Biochemist: How does a small protein grip a site that combines a strand's exposed backbone with a greasy helical surface ringed by charges? Our target is a CinA family protein from Spiroplasma.

Target: MEAVVSLLKELNYTISSCESLTGGLFSKTITDVPGASQVFKGSIVAYSNQAKIDVVSINAEVFNKYGAVSKECALAMAQNVRAIFKTDVAVSFTGNAGPNASENKPVGLIYIALVFEKFFIIEELSLSGTREEIRNEVVKQAQAILAANLIRIKKESSK

Starting minibinder: QNVEYLISESRSGGTKRKIYIGFPPEAIEGATEEEVAEKLAEQAEELIESLEELIERFDLDDDEREIVEDKMEVLELFLEIEEEEEQ

Predicted structure:
């Protein structure tokens, strides 16, 4: 997470998050970095569909059509939290860490969305392991793709 | 209404992953299919270069390094498929 915080500082970027399956683990991991308050503005842990509707303002039709474990829900979570906190980038996490399947979707199906001003990235993962292993891996995966895209943005701005 | 494109798909070490890149409609307005494909290939190349820089700039542990290398591999595979379709 040190890389992510360092890169956000280089860009003078702020970040927010919307967490479901990760339960606040991304927020804990980024706030472990000294000076993270300069870049991390806040997070919403939306651990139910109703919370995603009522607090994150996600259209209920997303859940009717695609469910919470979907790229559409992940994108809406990141887009809306970015607007709520007014940050340059936002990241979202939704999926099934197990042990039980939900929505007729397998355990270990995960969506990570990154939303920037001019583009977004969605990563779909099929992970294996315990509930704890899956949640930890999701946050590690998010750090890597987030850092890579921050580096890419910096290169674009110096052209 | 946003538009997303699949730019990576593979299995590595039992993990299946897909990477999509998306743009607001105005970012691709008027672009031909060829222009979009070229843009996606450029995005994938830039991501690979950025993942390489991440390894070079930061002291990643073994797990973090493996994650970065796996993402590079799936993006490289996307570029190989793109080249084959041009022939």
């Amino acid at each position: 997470m040190e890389a992510v915080v360092s890169l956000l500082k280089e860009l003078n970027y702020t970040i927010s998050s919307c967490e479901s399956l990760t339960g606040g683990l991304f927020s804990k991991t980024i706030t472990d970095v000294p000076g993270a308050s300069q870049v991390f503005k806040g997070s919403i842990v939306a651990y139910s569909n109703q919370a995603k509707i009522d607090v994150v303002s996600i259209n209920a039709e997303v859940f009717n059509k695609y469910g919470a474990v979907s790229k559409e829900c992940a994108l809406a979570m990141a887009q809306n939290v970015r607007a709520i906190f007014k940050t340059d980038v936002a990241v979202s996490f939704t999926g099934n860490a197990g042990p039980n399947a939900s929505e007729n979707k397998p355990v270990g199906l995960i969506y990570i969305a990154l939303v920037f001003e001019k583009f977004f990235i969605i990563e779909e993962l099929s992970l294996s392991g315990t509930r704890e292993e899956i949640r930890n891996e999701v946050v590690k995966q998010a750090q890597a793709i987030l850092a890579a895209n921050l580096i890419r943005i910096k290169k674009e701005s110096s052209k | 209404q946003n538009v997303e494109y699949l730019i990576s798909e593979s299995r590595s070490g039992g993990t299946k992953r897909k990477i999509y890149i998306g743009f607001p409609p105005e970012a691709i307005e008027g672009a031909t299919e060829e222009e979009v494909a070229e843009k996606l290939a450029e995005q994938a190349e830039e991501l690979i270069e950025s993942l390489e820089e991440l390894i070079e700039r930061f002291d990643l542990d073994d797990d973090e390094r493996e994650i970065v290398e796996d993402k590079m591999e799936v993006l490289e595979l996307f570029l190989e498929i793109e080249e084959e379709e041009e022939q």

Structural biologist: The starting design pairs its second strand with the target's strand and lays two helices across the neighbouring surface. All structures and binding changes here are computed predictions, not laboratory measurements. Each mutant is compared with the baseline, the best design so far.

Biochemist: What does K16Y + D63E do to the binder?

Structural biologist: Predicted binding is unchanged, so the baseline stays. In a binder loop, Lys16 makes a backbone hydrogen bond with target Ser126, whereas Tyr16 only grazes that strand. On the binder's second helix, Glu63 keeps aspartate's charge and its salt bridge to target Lys140.

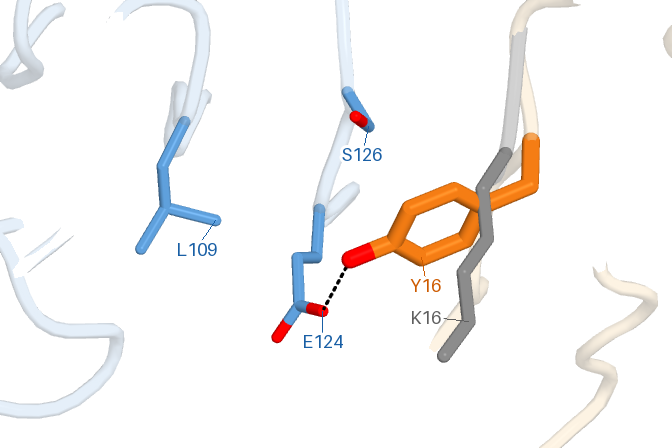
K16Y is shown with the old side chain gray, the new one orange, and target Leu109, Glu124 and Ser126 blue. Only one of the repeated predictions is pictured each time, with dashes for its possible hydrogen bonds; the text counts only contacts that most of the models share.

Biochemist: And I19S + K71A?

Structural biologist: That is a predicted loss. On the binder's second helix, Lys71 pairs with target Glu123, hydrogen-bonds to Gln141 and rests against Ala144 and Ile145; alanine loses all of this. On the binder's strand, Ser19 replaces isoleucine's packing against Glu123 with a hydrogen bond. The missing lysine is the likelier cause, though neither swap is isolated.

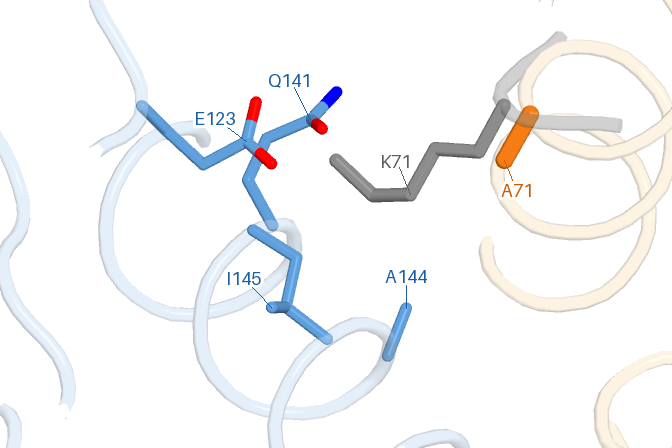
K71A appears with target Glu123, Gln141, Ala144 and Ile145.

Biochemist: What about R17S + P24V?

Structural biologist: The modelled interaction holds level. Serine on the binder's strand gives up Arg17's salt bridge to target Glu123 and hydrogen bond to Gln141, while loop residue Val24 gains a backbone bond with target Lys118. Either the arginine is dispensable or the changes offset each other.

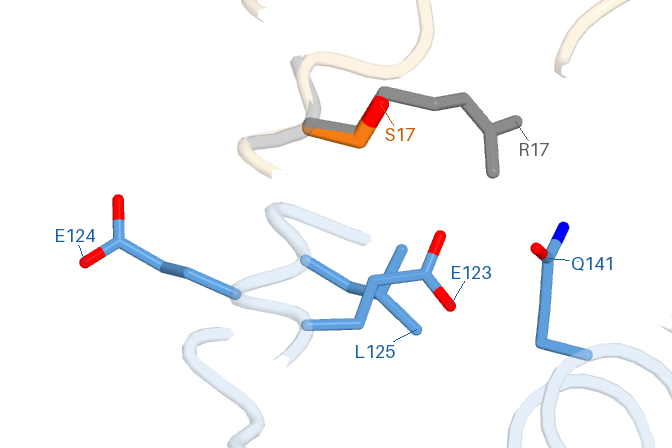
R17S appears with target Glu123, Glu124, Leu125 and Gln141.

Biochemist: How does R17K + G22P fare?

Structural biologist: It is a poorer predicted binder. Binder Lys17 also loses arginine's polar contacts, but serine's tolerance there points toward the other swap. Binder Gly22 pairs its backbone with target Phe120. Proline, lacking an amide hydrogen, merely leans on Phe120 and Ile121, and neighbouring strand residues lose packing.

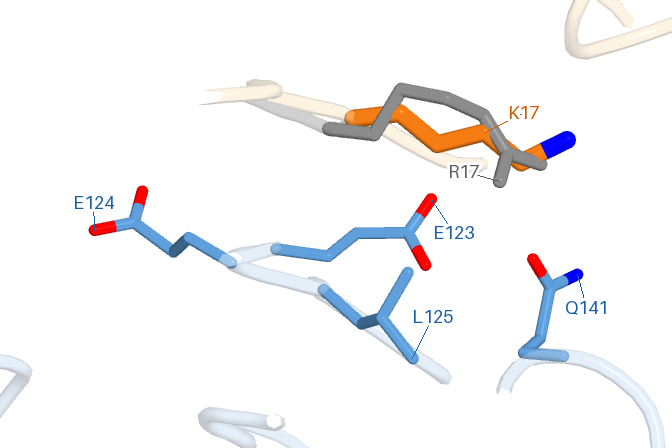
R17K is drawn beside target Glu123, Glu124, Leu125 and Gln141.

Biochemist: And K16T + D63H?

Structural biologist: Predicted binding is improved, and this becomes the baseline. Binder Thr16 settles against target Leu125, the backbone bond to target Ser126 passes to binder Thr15, and binder Arg17 gains one with target Glu124. Binder His63 trades the Lys140 salt bridge for packing and a hydrogen bond with target Glu137. Better strand pairing may outweigh the salt bridges lost here and along the strand, but either swap could be responsible.

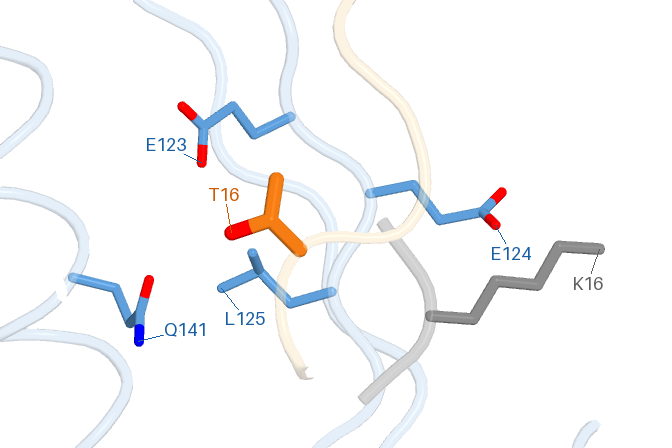
K16T is shown with the old binder overlaid on the new pose, beside target Glu123, Glu124, Leu125 and Gln141.

Biochemist: What happens with L47R + I67H?

Structural biologist: The modelled interaction gets much weaker. On the binder's first helix, Leu47 lies against target Arg152; arginine instead reaches Ile121 and Asn149. On the second, His67 loses isoleucine's hold on target Lys140 and Gln141. Both swaps put polar groups where hydrocarbon was packed, which plausibly explains the loss.

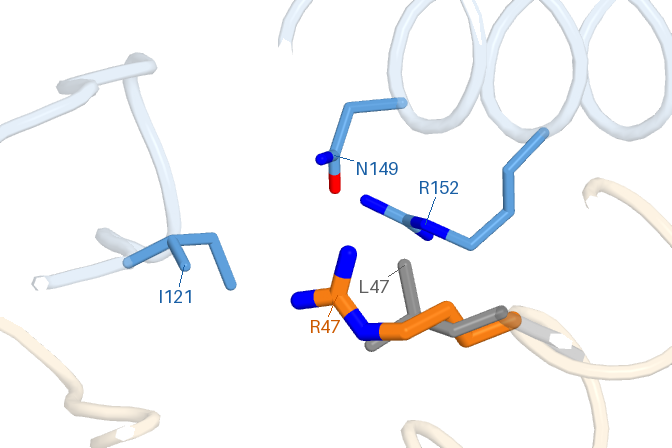
L47R appears with target Ile121, Asn149 and Arg152.

Biochemist: What about E53P + L54I?

Structural biologist: This is a large predicted loss. In the binder's first helix, Pro53 forfeits glutamate's salt bridge to target Lys155. Ile54 keeps leucine's contacts with target Ala147 and Ile151 and adds Ala148. The trouble may lie in the helix itself, since proline interrupts its hydrogen bonding and beta-branched isoleucine suits it less than leucine.

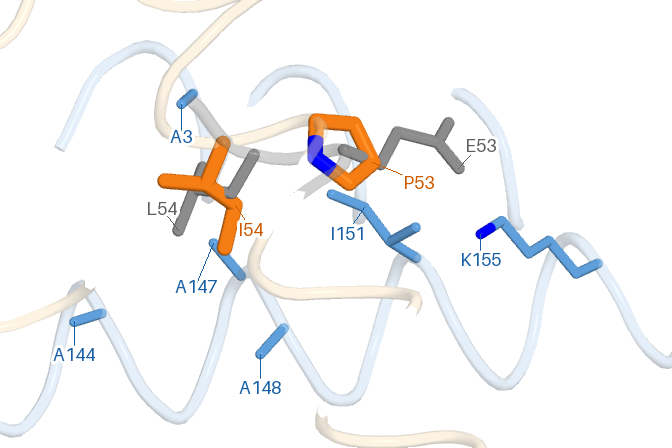
E53P + L54I appears with target Ala3, Ala144, Ala147, Ala148, Ile151 and Lys155.

Biochemist: And T15V + Y20W?

Structural biologist: Predicted binding is unchanged. Binder Val15 retains threonine's backbone bond to target Ser126 and contact with Leu127. On the binder's strand, Trp20 keeps tyrosine's contacts with the target's own Lys71 and Ile122, and its larger ring reaches Tyr111 and Glu124 without evident benefit.

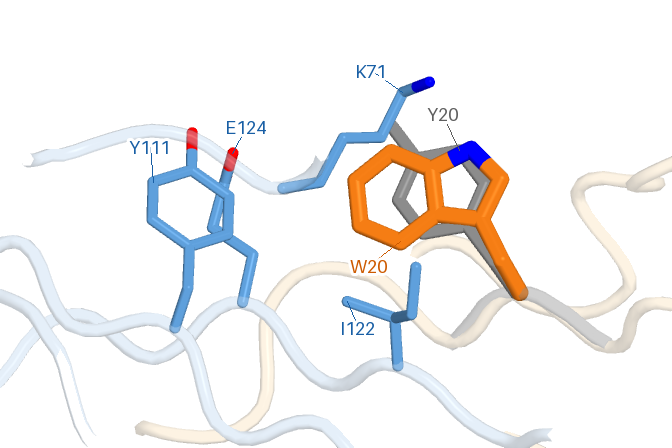
Y20W is drawn beside target Lys71, Tyr111, Ile122 and Glu124.

Biochemist: How about E4I + I48V?

Structural biologist: By the model, it is about as likely to bind. On the binder's first strand, Ile4 exchanges a salt bridge with target Lys71 for hydrophobic contact with Leu75, perhaps an even trade. Binder position 48, in the first helix, makes no lasting target contact either way.

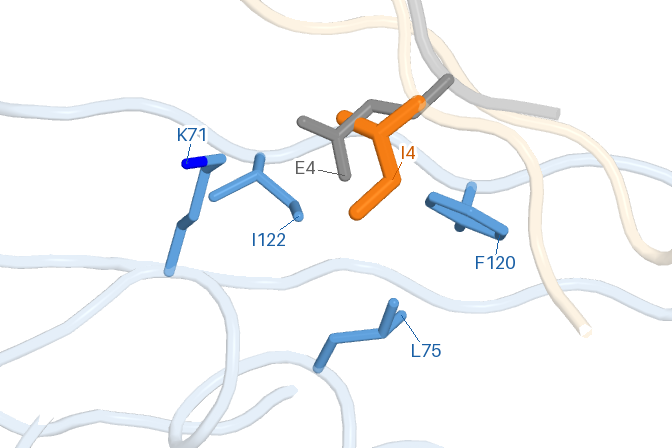
E4I appears with target Lys71, Leu75, Phe120 and Ile122.

Biochemist: What does T15V + S50A do?

Structural biologist: There is no predicted gain or loss. Binder Val15 again behaves like threonine. In the first helix, Ala50 loses serine's hydrogen bond to the backbone of target Arg152 but still nestles against Ala148, Ile151 and Arg152. Neither hydroxyl seems essential.

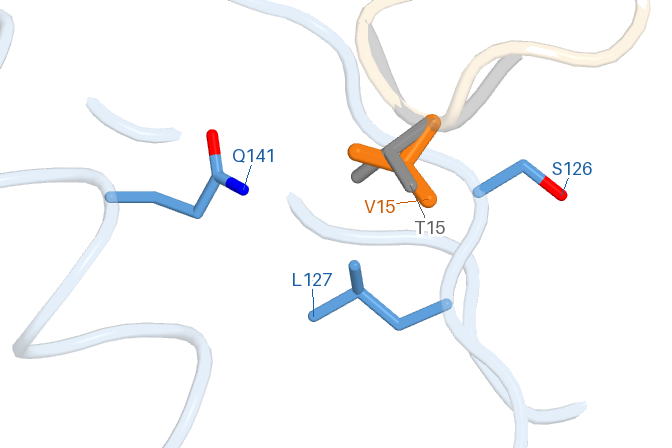
T15V appears with target Ser126, Leu127 and Gln141.

Biochemist: And L51F + V68I?

Structural biologist: The modelled interaction stays about the same. Binder Leu51 touches target Ala148, and phenylalanine extends that patch to Ala144 and Ile145. On the binder's second helix, residue 68 only brushes Ala144 in either form. Extra bulk seems tolerated but unrewarded.

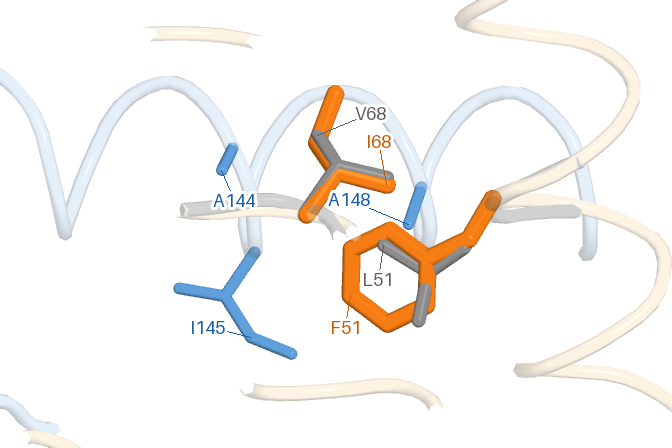
L51F + V68I is drawn beside target Ala144, Ile145 and Ala148.

Biochemist: What about E49Q + K71Q?

Structural biologist: This mutant is less likely to bind, by the model. In the binder's first helix, Gln49 loses the salt bridge to target Lys155. Binder Gln71 hydrogen-bonds to target Glu123 but lacks lysine's charge pairing and packing. Both mutants that remove this lysine suffer, suggesting it matters, although each carries another swap.

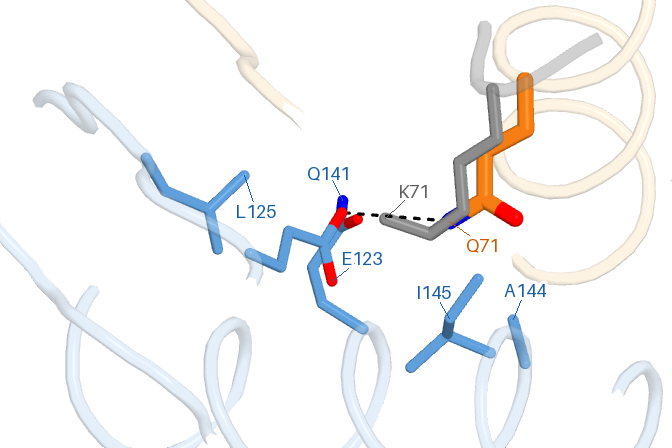
Binder K71Q appears with target Glu123, Leu125, Gln141, Ala144 and Ile145.

Biochemist: How does G22D + F23M fare?

Structural biologist: Predicted binding is unchanged. Binder Asp22 loses glycine's backbone pairing, yet still hydrogen-bonds to the backbone of target Phe120 and lies against Phe119 and Phe120. Proline offers no such bond, which may explain the difference. Binder Phe23 only skims the target in this baseline, so methionine's lack of contact probably costs little.

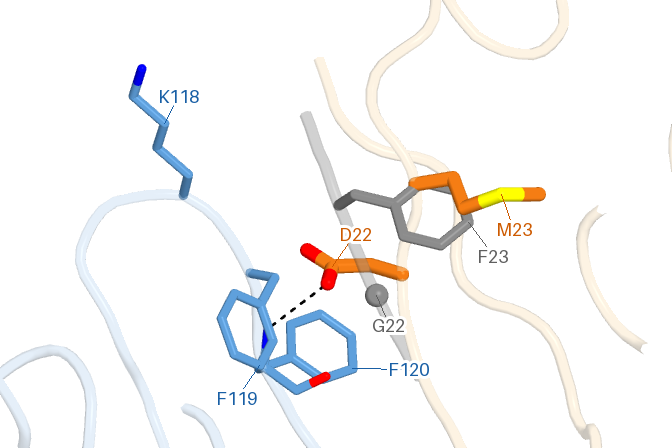
G22D + F23M appears with target Lys118, Phe119 and Phe120.

Biochemist: And N2Y + E73L?

Structural biologist: It is a better predicted binder and becomes the baseline. In a binder loop, Asn2 touches target Phe120, while tyrosine meets both Phe119 and Phe120, a natural setting for an aromatic ring. Binder Leu47 also shifts from target Arg152 onto Ile145 and Ala148. Position 73, on the binder's second helix, has no stable target contact before or after, but could act indirectly, so tyrosine cannot take sole credit.

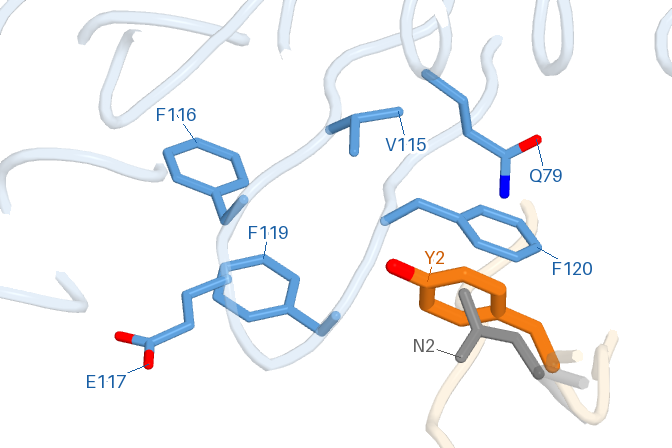
N2Y is drawn beside target Gln79, Val115, Phe116, Glu117, Phe119 and Phe120.

Biochemist: What about Y20W + A27V?

Structural biologist: The modelled interaction is about as strong, so the baseline stays. Binder Trp20 again adds contacts with target Tyr111 and Glu124, and loop position 27 stays off the interface. A broader footprint need not improve the prediction.

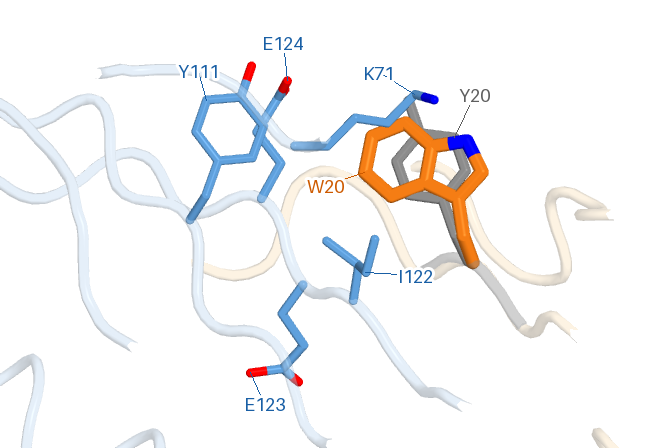
Y20W appears with target Lys71, Tyr111, Ile122, Glu123 and Glu124.

Biochemist: Which design comes out best overall?

Structural biologist: The one carrying N2Y + K16T + D63H + E73L, a predicted gain over the start with a confidently modelled interface.

Its sequence: QYVEYLISESRSGGTTRKIYIGFPPEAIEGATEEEVAEKLAEQAEELIESLEELIERFDLDDHEREIVEDKMLVLELFLEIEEEEEQ

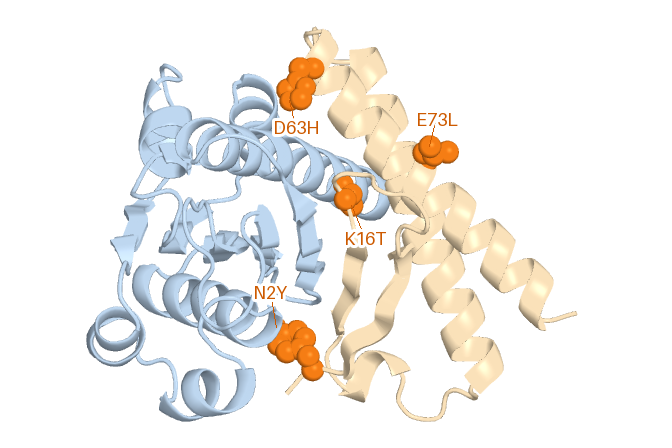
The whole complex shows the target pale blue, the binder pale orange, and the changed side chains as orange spheres.

Biochemist: So what does this target want from a binder?

Structural biologist: The predictions favor backbone pairing from binder positions 15 to 22 along target Phe120, Ile122, Glu124 and Ser126, with some freedom in the side chains. Against the target's helix, they favor hydrophobic residues at binder positions 47, 51, 54 and 67, and accept serine or alanine at 50. Complementary charges appear useful: binder Lys71 for target Glu123, and glutamates at 49 and 53 near target Lys155. Binder Thr16 with His63, and Tyr2 with Leu73, are favored as pairs. Judging from paired swaps, the predictions argue against proline in the pairing strand or first helix, polar replacements at 47 and 67, and removing the binder's Lys71.